Client: The target is the molybdopterin synthase sulfur carrier subunit from Gammaproteobacteria.

Target sequence: MITVLFFAKYRELLGTEQLQLEAESFSSVRDIAQHLSQQGSEWHSIFEQANTMVAVNQKMAKLDSPIQDGDELAFFPPVTGG

Starting antibody Fv, numbered sequentially along each chain: VH: QVQLVQSGAEVKKPGSSVKVSCKASGYTFDVLIIHWVRQAPGQGLEWIGYIFAIIDHIEYNQKFKDKATITADESTNTAYMELSSLRSEDTAVYYCARLGNKSAYWGQGTLVTVSS VL: DIQMTQSPSTLSASVGDRVTITCSASSSISYLHWYQQKPGKAPKLLIYTTSKLQSGVPARFSGSGSGTEFTLTISSLQPDDFATYYCHQNYALRQTFGQGTKVEVK

Backbone model:
Amino acid sequence: MITVLFFAKYRELLGTEQLQLEAESFSSVRDIAQHLSQQGSEWHSIFEQANTMVAVNQKMAKLDSPIQDGDELAFFPPVTGG
Amino acid sequence: QVQLVQSGAEVKKPGSSVKVSCKASGYTFDVLIIHWVRQAPGQGLEWIGYIFAIIDHIEYNQKFKDKATITADESTNTAYMELSSLRSEDTAVYYCARLGNKSAYWGQGTLVTVSS
Amino acid sequence: DIQMTQSPSTLSASVGDRVTITCSASSSISYLHWYQQKPGKAPKLLIYTTSKLQSGVPARFSGSGSGTEFTLTISSLQPDDFATYYCHQNYALRQTFGQGTKVEVK
Repeated sequence: MITVLFFAKYRELLGTEQLQLEAESFSSVRDIAQHLSQQGSEWHSIFEQANTMVAVNQKMAKLDSPIQDGDELAFFPPVTGG
Repeated sequence: QVQLVQSGAEVKKPGSSVKVSCKASGYTFDVLIIHWVRQAPGQGLEWIGYIFAIIDHIEYNQKFKDKATITADESTNTAYMELSSLRSEDTAVYYCARLGNKSAYWGQGTLVTVSS
Repeated sequence: DIQMTQSPSTLSASVGDRVTITCSASSSISYLHWYQQKPGKAPKLLIYTTSKLQSGVPARFSGSGSGTEFTLTISSLQPDDFATYYCHQNYALRQTFGQGTKVEVK
């Protein structure tokens, strides 16, 4: 199981704060982002933004970051105003 | 390795307030997500809330939303919790914590004692 | 908010006993976590995402469950295992702990 969390405007846009995904289907953040972007237009818009931020287990991550069973991902908007 | 160091014990009068600090250390690219949990004497753990500092997102347990104010200073990797209008029932150990799915790190706890 | 109810509240046991602690959620959750706490110390993560053992946790600990019913099992209780155990859900953003189960010497 992989937990995916959504914060701020993403939580409001999607109408959900989290998802559970089967871990064996994904090896990287990119794999998850690509999968989720296919769920609908709201989902696609979040991951189309070049500057959407991601953390894995509360550490800043990148699209190439590896994913393992039990991992927790957080997607959140770009930091503004610091 | 992540460490959470909290400010020292406090003794307070009813009606006053207290601000507990929690400084996180261990590495440079960590997102600062800090939970606060209390434990009254002889009682269980109660989740108070968390702050996701980088986006200034805060969630509270509704029981505590009028009691606790959670803030953070990302530049110092420090979270704060202020308790207002203290009563004897607020006497507890207050922990800060990083609570993830695969790991958890807890501060040493801060005893807040409210007595007249 | 999701309420977590542990059973039993207190459990008296002897070294070597099989110990089972249950945690019931007020609504369905996909996973939860178990913490161990000894007097005067902060809680320690024991089992994450229902059944995964944290690094350094002995194999006598196991977790299982789904939906609203979850269990923590100690297959053969050891002296180091006398402690209070809490279930914890972070399935929702507003998190909750069970009320705790104290495992004490019979």

Consultant: All structures and binding effects here are predicted, not measured.

Client: The first mutant combines H:Ile54→Val, H:His57→Tyr, H:Leu99→Ile and L:Gln54→Ala. The heavy-chain residues meet the target's Val79, Phe7 and, faintly, Gln58, respectively; L:Gln54 has no stable partner.

Consultant: It is inferior by the score. No reliable binding arrangement emerges, and no single edit can be blamed.

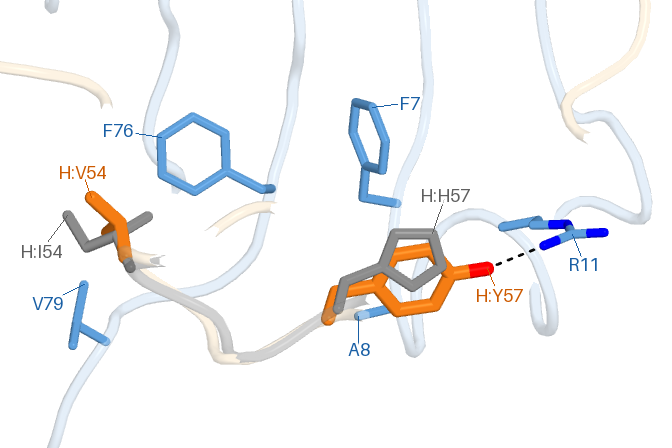
H:His57→Tyr and H:Ile54→Val near Phe7, Arg11 and Val79, with old side chains gray, new ones orange and target residues blue. Throughout, dashed lines are the polar contacts of just the one model drawn; the text counts only contacts that most of the models share.

Client: What about H:Phe29→Ser, H:Asp30→Glu, H:Ile55→Val and L:Gln54→Ala? H:Ile55 rests on target Phe7 and Phe76, H:Asp30 grazes Gln58 and Lys59, and the others lack lasting contacts.

Consultant: The score is about level. H:Glu30 forms a salt bridge with Lys59 and H:Ser29 a backbone hydrogen bond with Met60, but the shorter H:Val55 loses Phe7. Gains and losses may cancel.

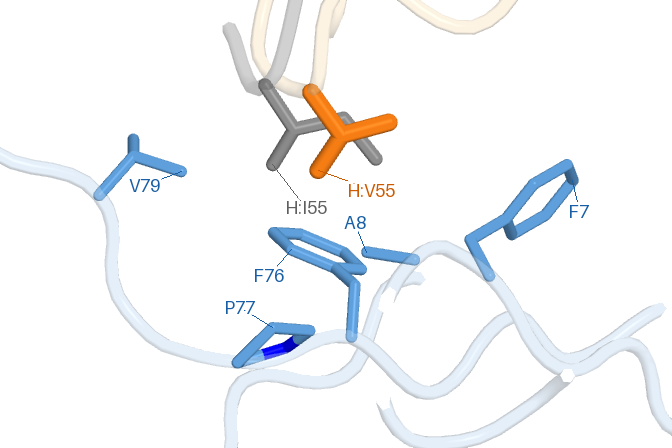
H:Ile55→Val beside Phe7 and Phe76.

Client: And H:Phe52→Leu with L:Thr49→Tyr? H:Phe52 lies against target Phe7 and Phe76; L:Thr49 brushes Gly70.

Consultant: This pair is inferior, and its placement is uncertain. Losing aromatic packing could be responsible, as could crowding near Gly70.

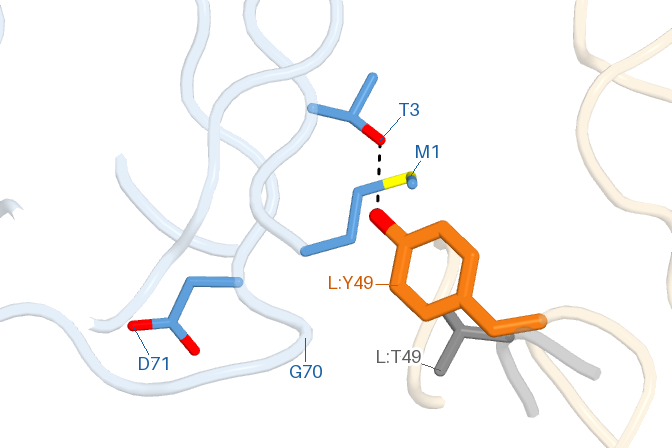
L:Thr49→Tyr near Gly70 and Asp71.

Client: Next come H:Lys102→Ser, L:Ser30→Gln, L:Tyr31→Ser and L:Tyr91→Asn. The lysine pairs with target Asp71. All three light-chain residues touch Gln20, and the tyrosines hydrogen-bond to Thr3 and Gln18, respectively.

Consultant: By the score it is inferior, with no dependable complex. Removing a salt bridge and two rings together probably costs too much.

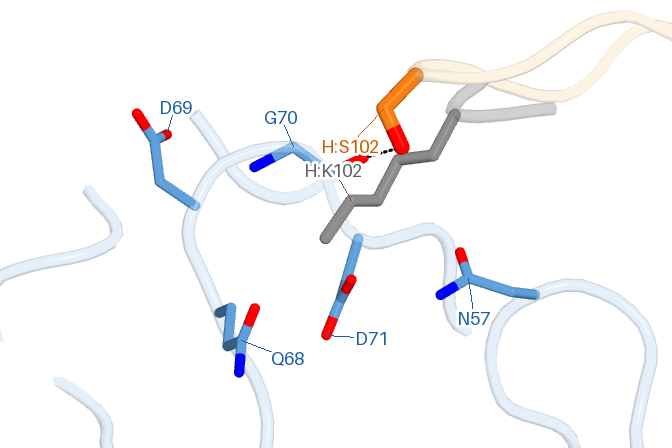
H:Lys102→Ser near Gly70 and Asp71.

Client: How about H:Tyr50→Leu and L:Tyr31→Gln? The first tyrosine contacts target Phe7, the second Thr3 and Gln20.

Consultant: Little changes in the score. H:Leu50 leaves Phe7, while L:Gln31 keeps the Thr3 hydrogen bond and L:Ser30 gains one to Gln20. Neither ring seems essential.

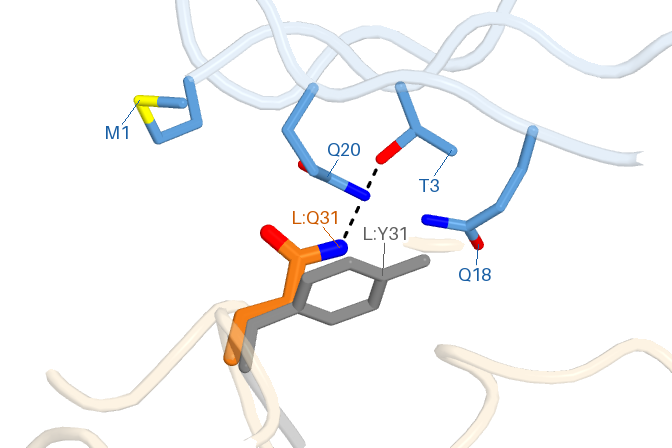
L:Tyr31→Gln near Thr3 and Gln20.

Client: What does H:Leu32→Ala do? That leucine has no regular contact with the target.

Consultant: It is superior by the score and becomes the best design so far. The alanine only skims target Gln58, but H:Ile33 gains a backbone hydrogen bond there as H:Val31 loses one. The smaller side chain may let CDR-H1 settle differently.

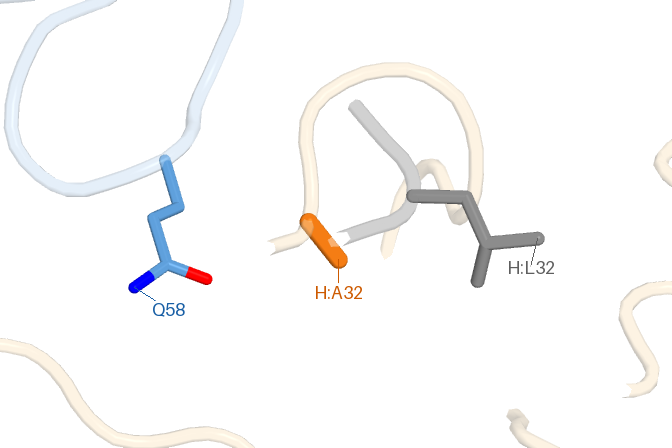
H:Leu32→Ala beside Gln58.

Client: On that design, what about L:Tyr31→Asn? The tyrosine now touches target Met1 and Gln20 and hydrogen-bonds to Gln18.

Consultant: The two score about equally. Asparagine merely grazes Thr3, but contacts elsewhere, including a hydrogen bond from H:His57 to Arg11, may compensate.

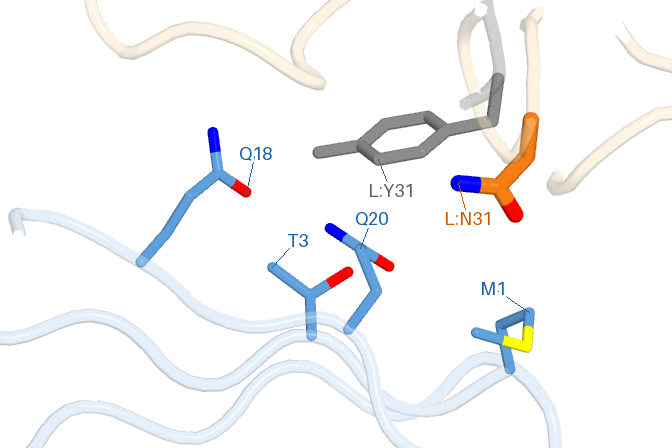
L:Tyr31→Asn near Met1, Thr3, Gln18 and Gln20.

Client: And H:Val31→Gln with L:Ala92→His? The valine nestles among target Ala55, Gln58, Lys59 and Met60; the alanine brushes Gln18.

Consultant: That mutant is far inferior, without a trustworthy pose. A polar amide may suit the valine's partly hydrophobic niche poorly, though the larger histidine could also interfere.

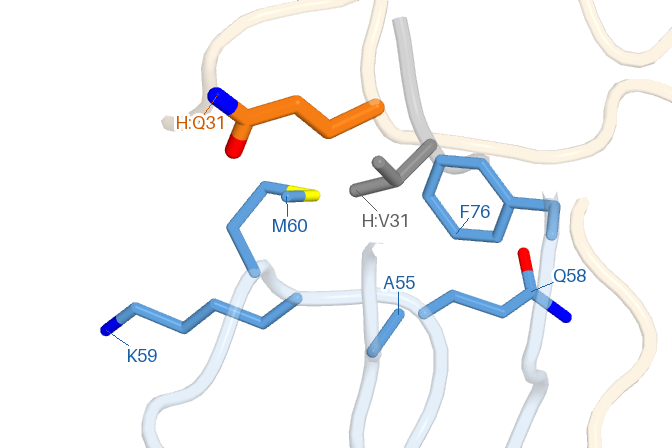
H:Val31→Gln among Ala55, Gln58, Lys59 and Met60.

Client: What about H:Ala32→Leu and H:Phe52→Met? The alanine skims target Gln58, and the phenylalanine meets Phe7 and Phe76.

Consultant: The score marks it far inferior, and its position is unresolved. It undoes the alanine's gain, and flexible methionine probably replaces the ring poorly between two aromatics.

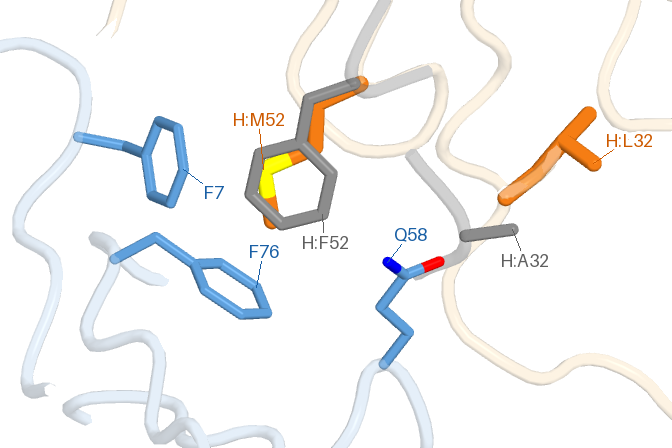
H:Phe52→Met and H:Ala32→Leu near Phe7, Gln58 and Phe76.

Client: Now take H:Ala32→Thr, H:Tyr50→Met, H:Ile55→Trp and H:Lys102→Leu. The first two lightly touch target Gln58 and Phe7, respectively; H:Ile55 covers Phe7 and Phe76, and H:Lys102 pairs with Asp71.

Consultant: Far inferior by the score, with no convincing fit. Tryptophan may crowd the phenylalanines and leucine cannot form the salt bridge, but these effects are not separable.

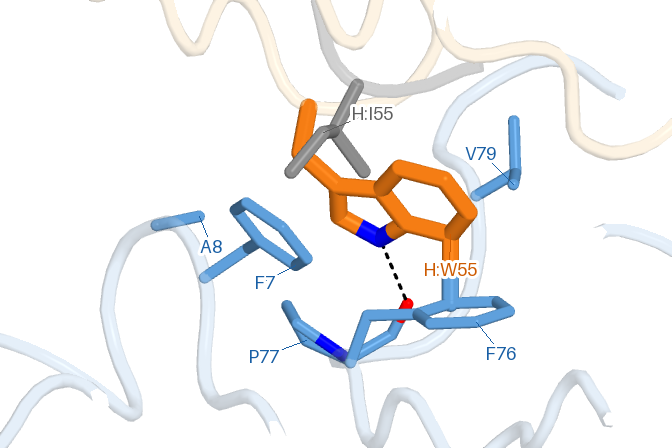
H:Ile55→Trp beside Phe7 and Phe76.

Client: What of H:Thr28→Ser, H:Phe29→Ser, H:Ile54→Val and L:Tyr31→Asn? The first two hold no target contact. H:Ile54 touches Phe76 and Val79, and L:Tyr31 reaches Met1, Gln18 and Gln20.

Consultant: This combination is superior, making it the best design so far. H:Val54 keeps Val79, H:Ser29 edges toward Lys59 and Met60, and H:Asn101 gains a hydrogen bond to the Gly70 backbone. The light-chain edit was neutral alone, so the heavy-chain edits plausibly contribute.

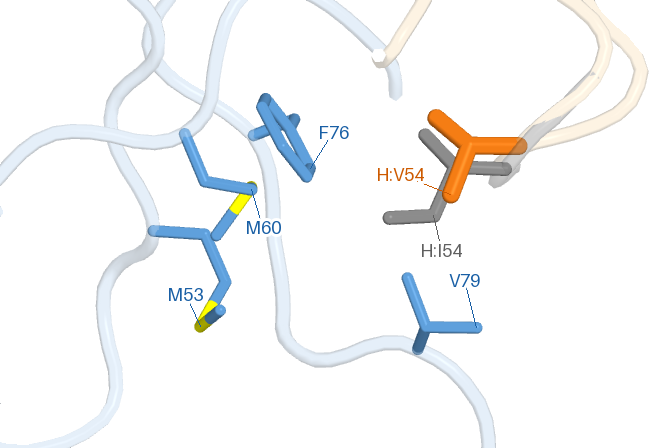
H:Ile54→Val near Phe76 and Val79.

Client: And H:Tyr50→Ser alone? The tyrosine now only just reaches target Phe7.

Consultant: It proves far inferior, and no firm pose is predicted. So faint a contact hardly explains that. Since leucine was tolerated earlier, hydrophobic bulk here may support the binder's own loops.

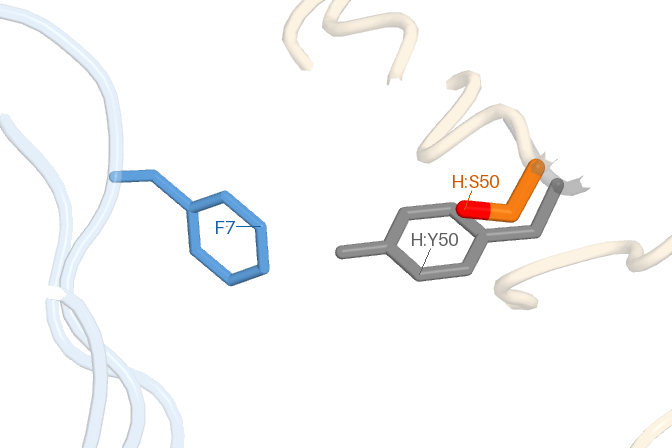
H:Tyr50→Ser near Phe7.

Client: How do H:Leu99→Ile and L:Gln95→Ala fare? The leucine's backbone hydrogen-bonds to target Gln58; the glutamine has no consistent target contact.

Consultant: They are far superior by the score, giving the best design so far. H:Ile99 keeps that bond and L:Ala95 stays off the target, while CDR-L3 contacts shift around Glu17 and Gln18. The contacts don't explain so large a gain; altered loop shape might.

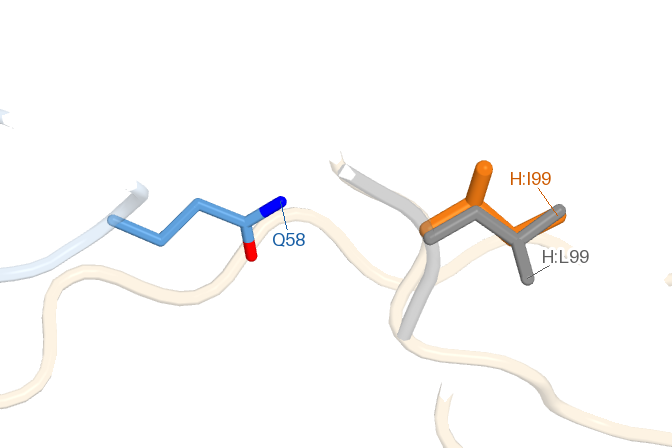
H:Leu99→Ile beside Gln58.

Client: What about H:Asp56→Asn, where the aspartate has no lasting target partner?

Consultant: The score is essentially unchanged. Asparagine finds no partner either, so this charge seems unimportant.

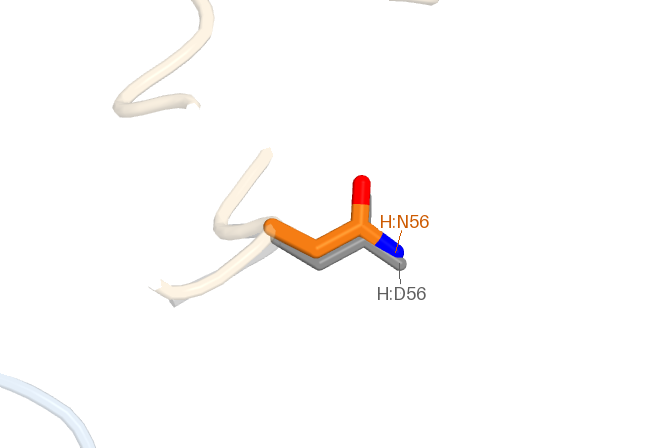
H:Asp56→Asn, with no target residue close enough to draw.

Client: Consider H:Val31→Ile, H:Ala32→Leu, H:Val54→Ile and H:Ile99→Leu. H:Val31 sits against target Gln58, Lys59 and Met60, and H:Val54 against Phe76. H:Ala32 grazes Gln58, which bonds to H:Ile99's backbone.

Consultant: It comes out about even, so the edits are not kept. H:Ile31 additionally reaches Ala55 and Phe76, while H:Ile33 loses its hydrogen bond to Gln58. The extra packing may offset the three returns to starting residues.

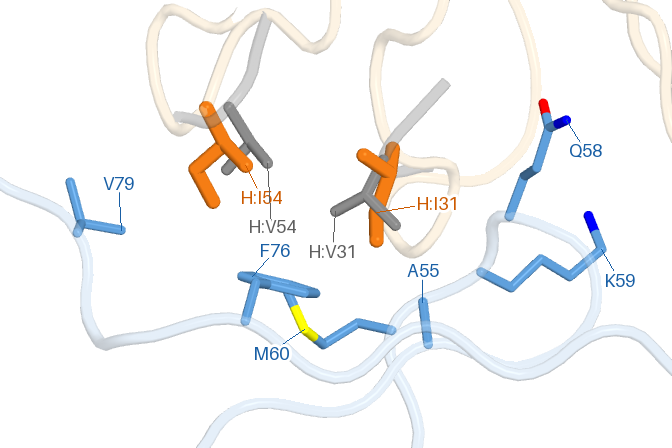
H:Val31→Ile and H:Val54→Ile near Ala55, Met60, Phe76 and Val79.

Client: And H:Arg98→Tyr, H:Lys102→Ser, L:Asn31→Trp and L:Tyr91→Ile? The arginine hydrogen-bonds to target Gln58, and the lysine pairs with Asp71. The asparagine brushes Thr3 and Gln20; the tyrosine leans on Gln18.

Consultant: This is far inferior by the score. H:Tyr98 bonds to the Asn57 backbone instead, H:Ser102 loses Asp71, L:Trp31 meets Met1, and L:Ile91 scarcely reaches Gln18. Losing the two positive residues' polar contacts is a likely cause.

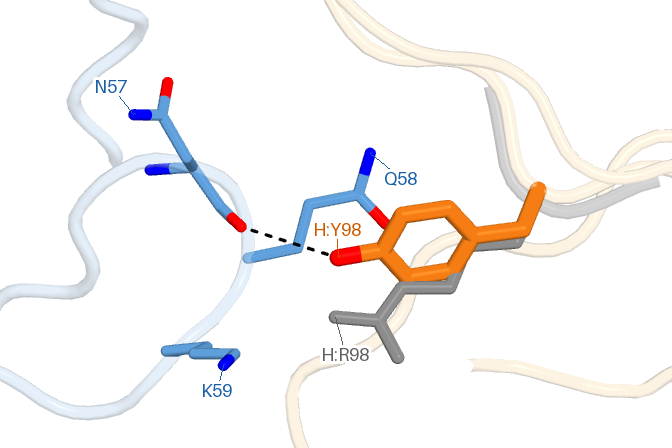
H:Arg98→Tyr near Asn57 and Gln58.

Client: What about L:Tyr91→Trp alone, at that same contact with target Gln18?

Consultant: It is neither superior nor inferior. Tryptophan keeps Gln18 and adds Glu17, suggesting room for a larger ring but little reward.

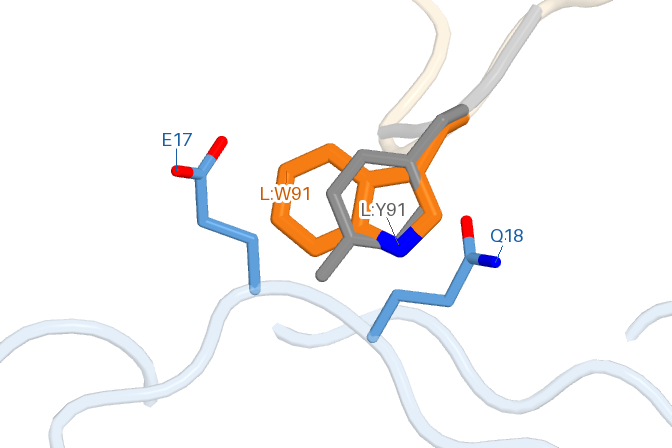
L:Tyr91→Trp beside Glu17 and Gln18.

Client: And L:Ile29→Val? The isoleucine stays clear of the target.

Consultant: The score holds about steady. Valine also stays clear, and although L:Asn31 gains a hydrogen bond to target Thr3, that apparently adds little.

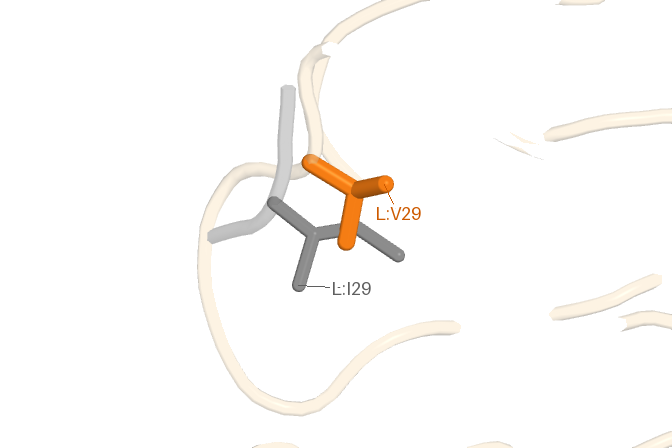
L:Ile29→Val, with no target residue near enough to show.

Client: Which design is best overall?

Consultant: The one carrying H:Thr28→Ser, H:Phe29→Ser, H:Leu32→Ala, H:Ile54→Val, H:Leu99→Ile, L:Tyr31→Asn and L:Gln95→Ala. It is far superior to the start by the score, with a confidently predicted interface.

Its sequence: VH: QVQLVQSGAEVKKPGSSVKVSCKASGYSSDVAIIHWVRQAPGQGLEWIGYIFAVIDHIEYNQKFKDKATITADESTNTAYMELSSLRSEDTAVYYCARIGNKSAYWGQGTLVTVSS VL: DIQMTQSPSTLSASVGDRVTITCSASSSISNLHWYQQKPGKAPKLLIYTTSKLQSGVPARFSGSGSGTEFTLTISSLQPDDFATYYCHQNYALRATFGQGTKVEVK

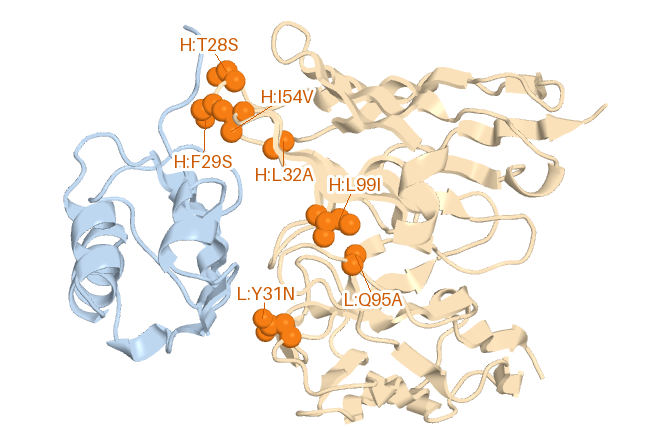
The final complex, with the target pale blue, the binder pale orange and side chains differing from the start as orange spheres.

Client: So what does this target want from a binder?

Consultant: The predictions favor hydrophobic cover for target Phe7 and Phe76, from aromatic H:Phe52 and branched residues at H:54 and H:55. Target Gln58 takes hydrogen bonds from H:Arg98 and the backbones of H:31, H:33 and H:99, with valine or isoleucine at H:31 packing against Met60.

They also favor complementary charges: H:Lys102 for Asp71, L:Lys52 for Asp69 and H:Glu59 for Arg11. H:Asn101 bonds to Thr3 and Gly70, and an aromatic at L:91 suits Gln18. Alanine at H:32 helps, and the largest gain comes with H:Ile99 and L:Ala95 together.

Avoid serine at H:50. Replacing H:Phe52, H:Arg98 or H:Lys102, or putting glutamine at H:31, also looks risky, though those warnings rest on combined edits.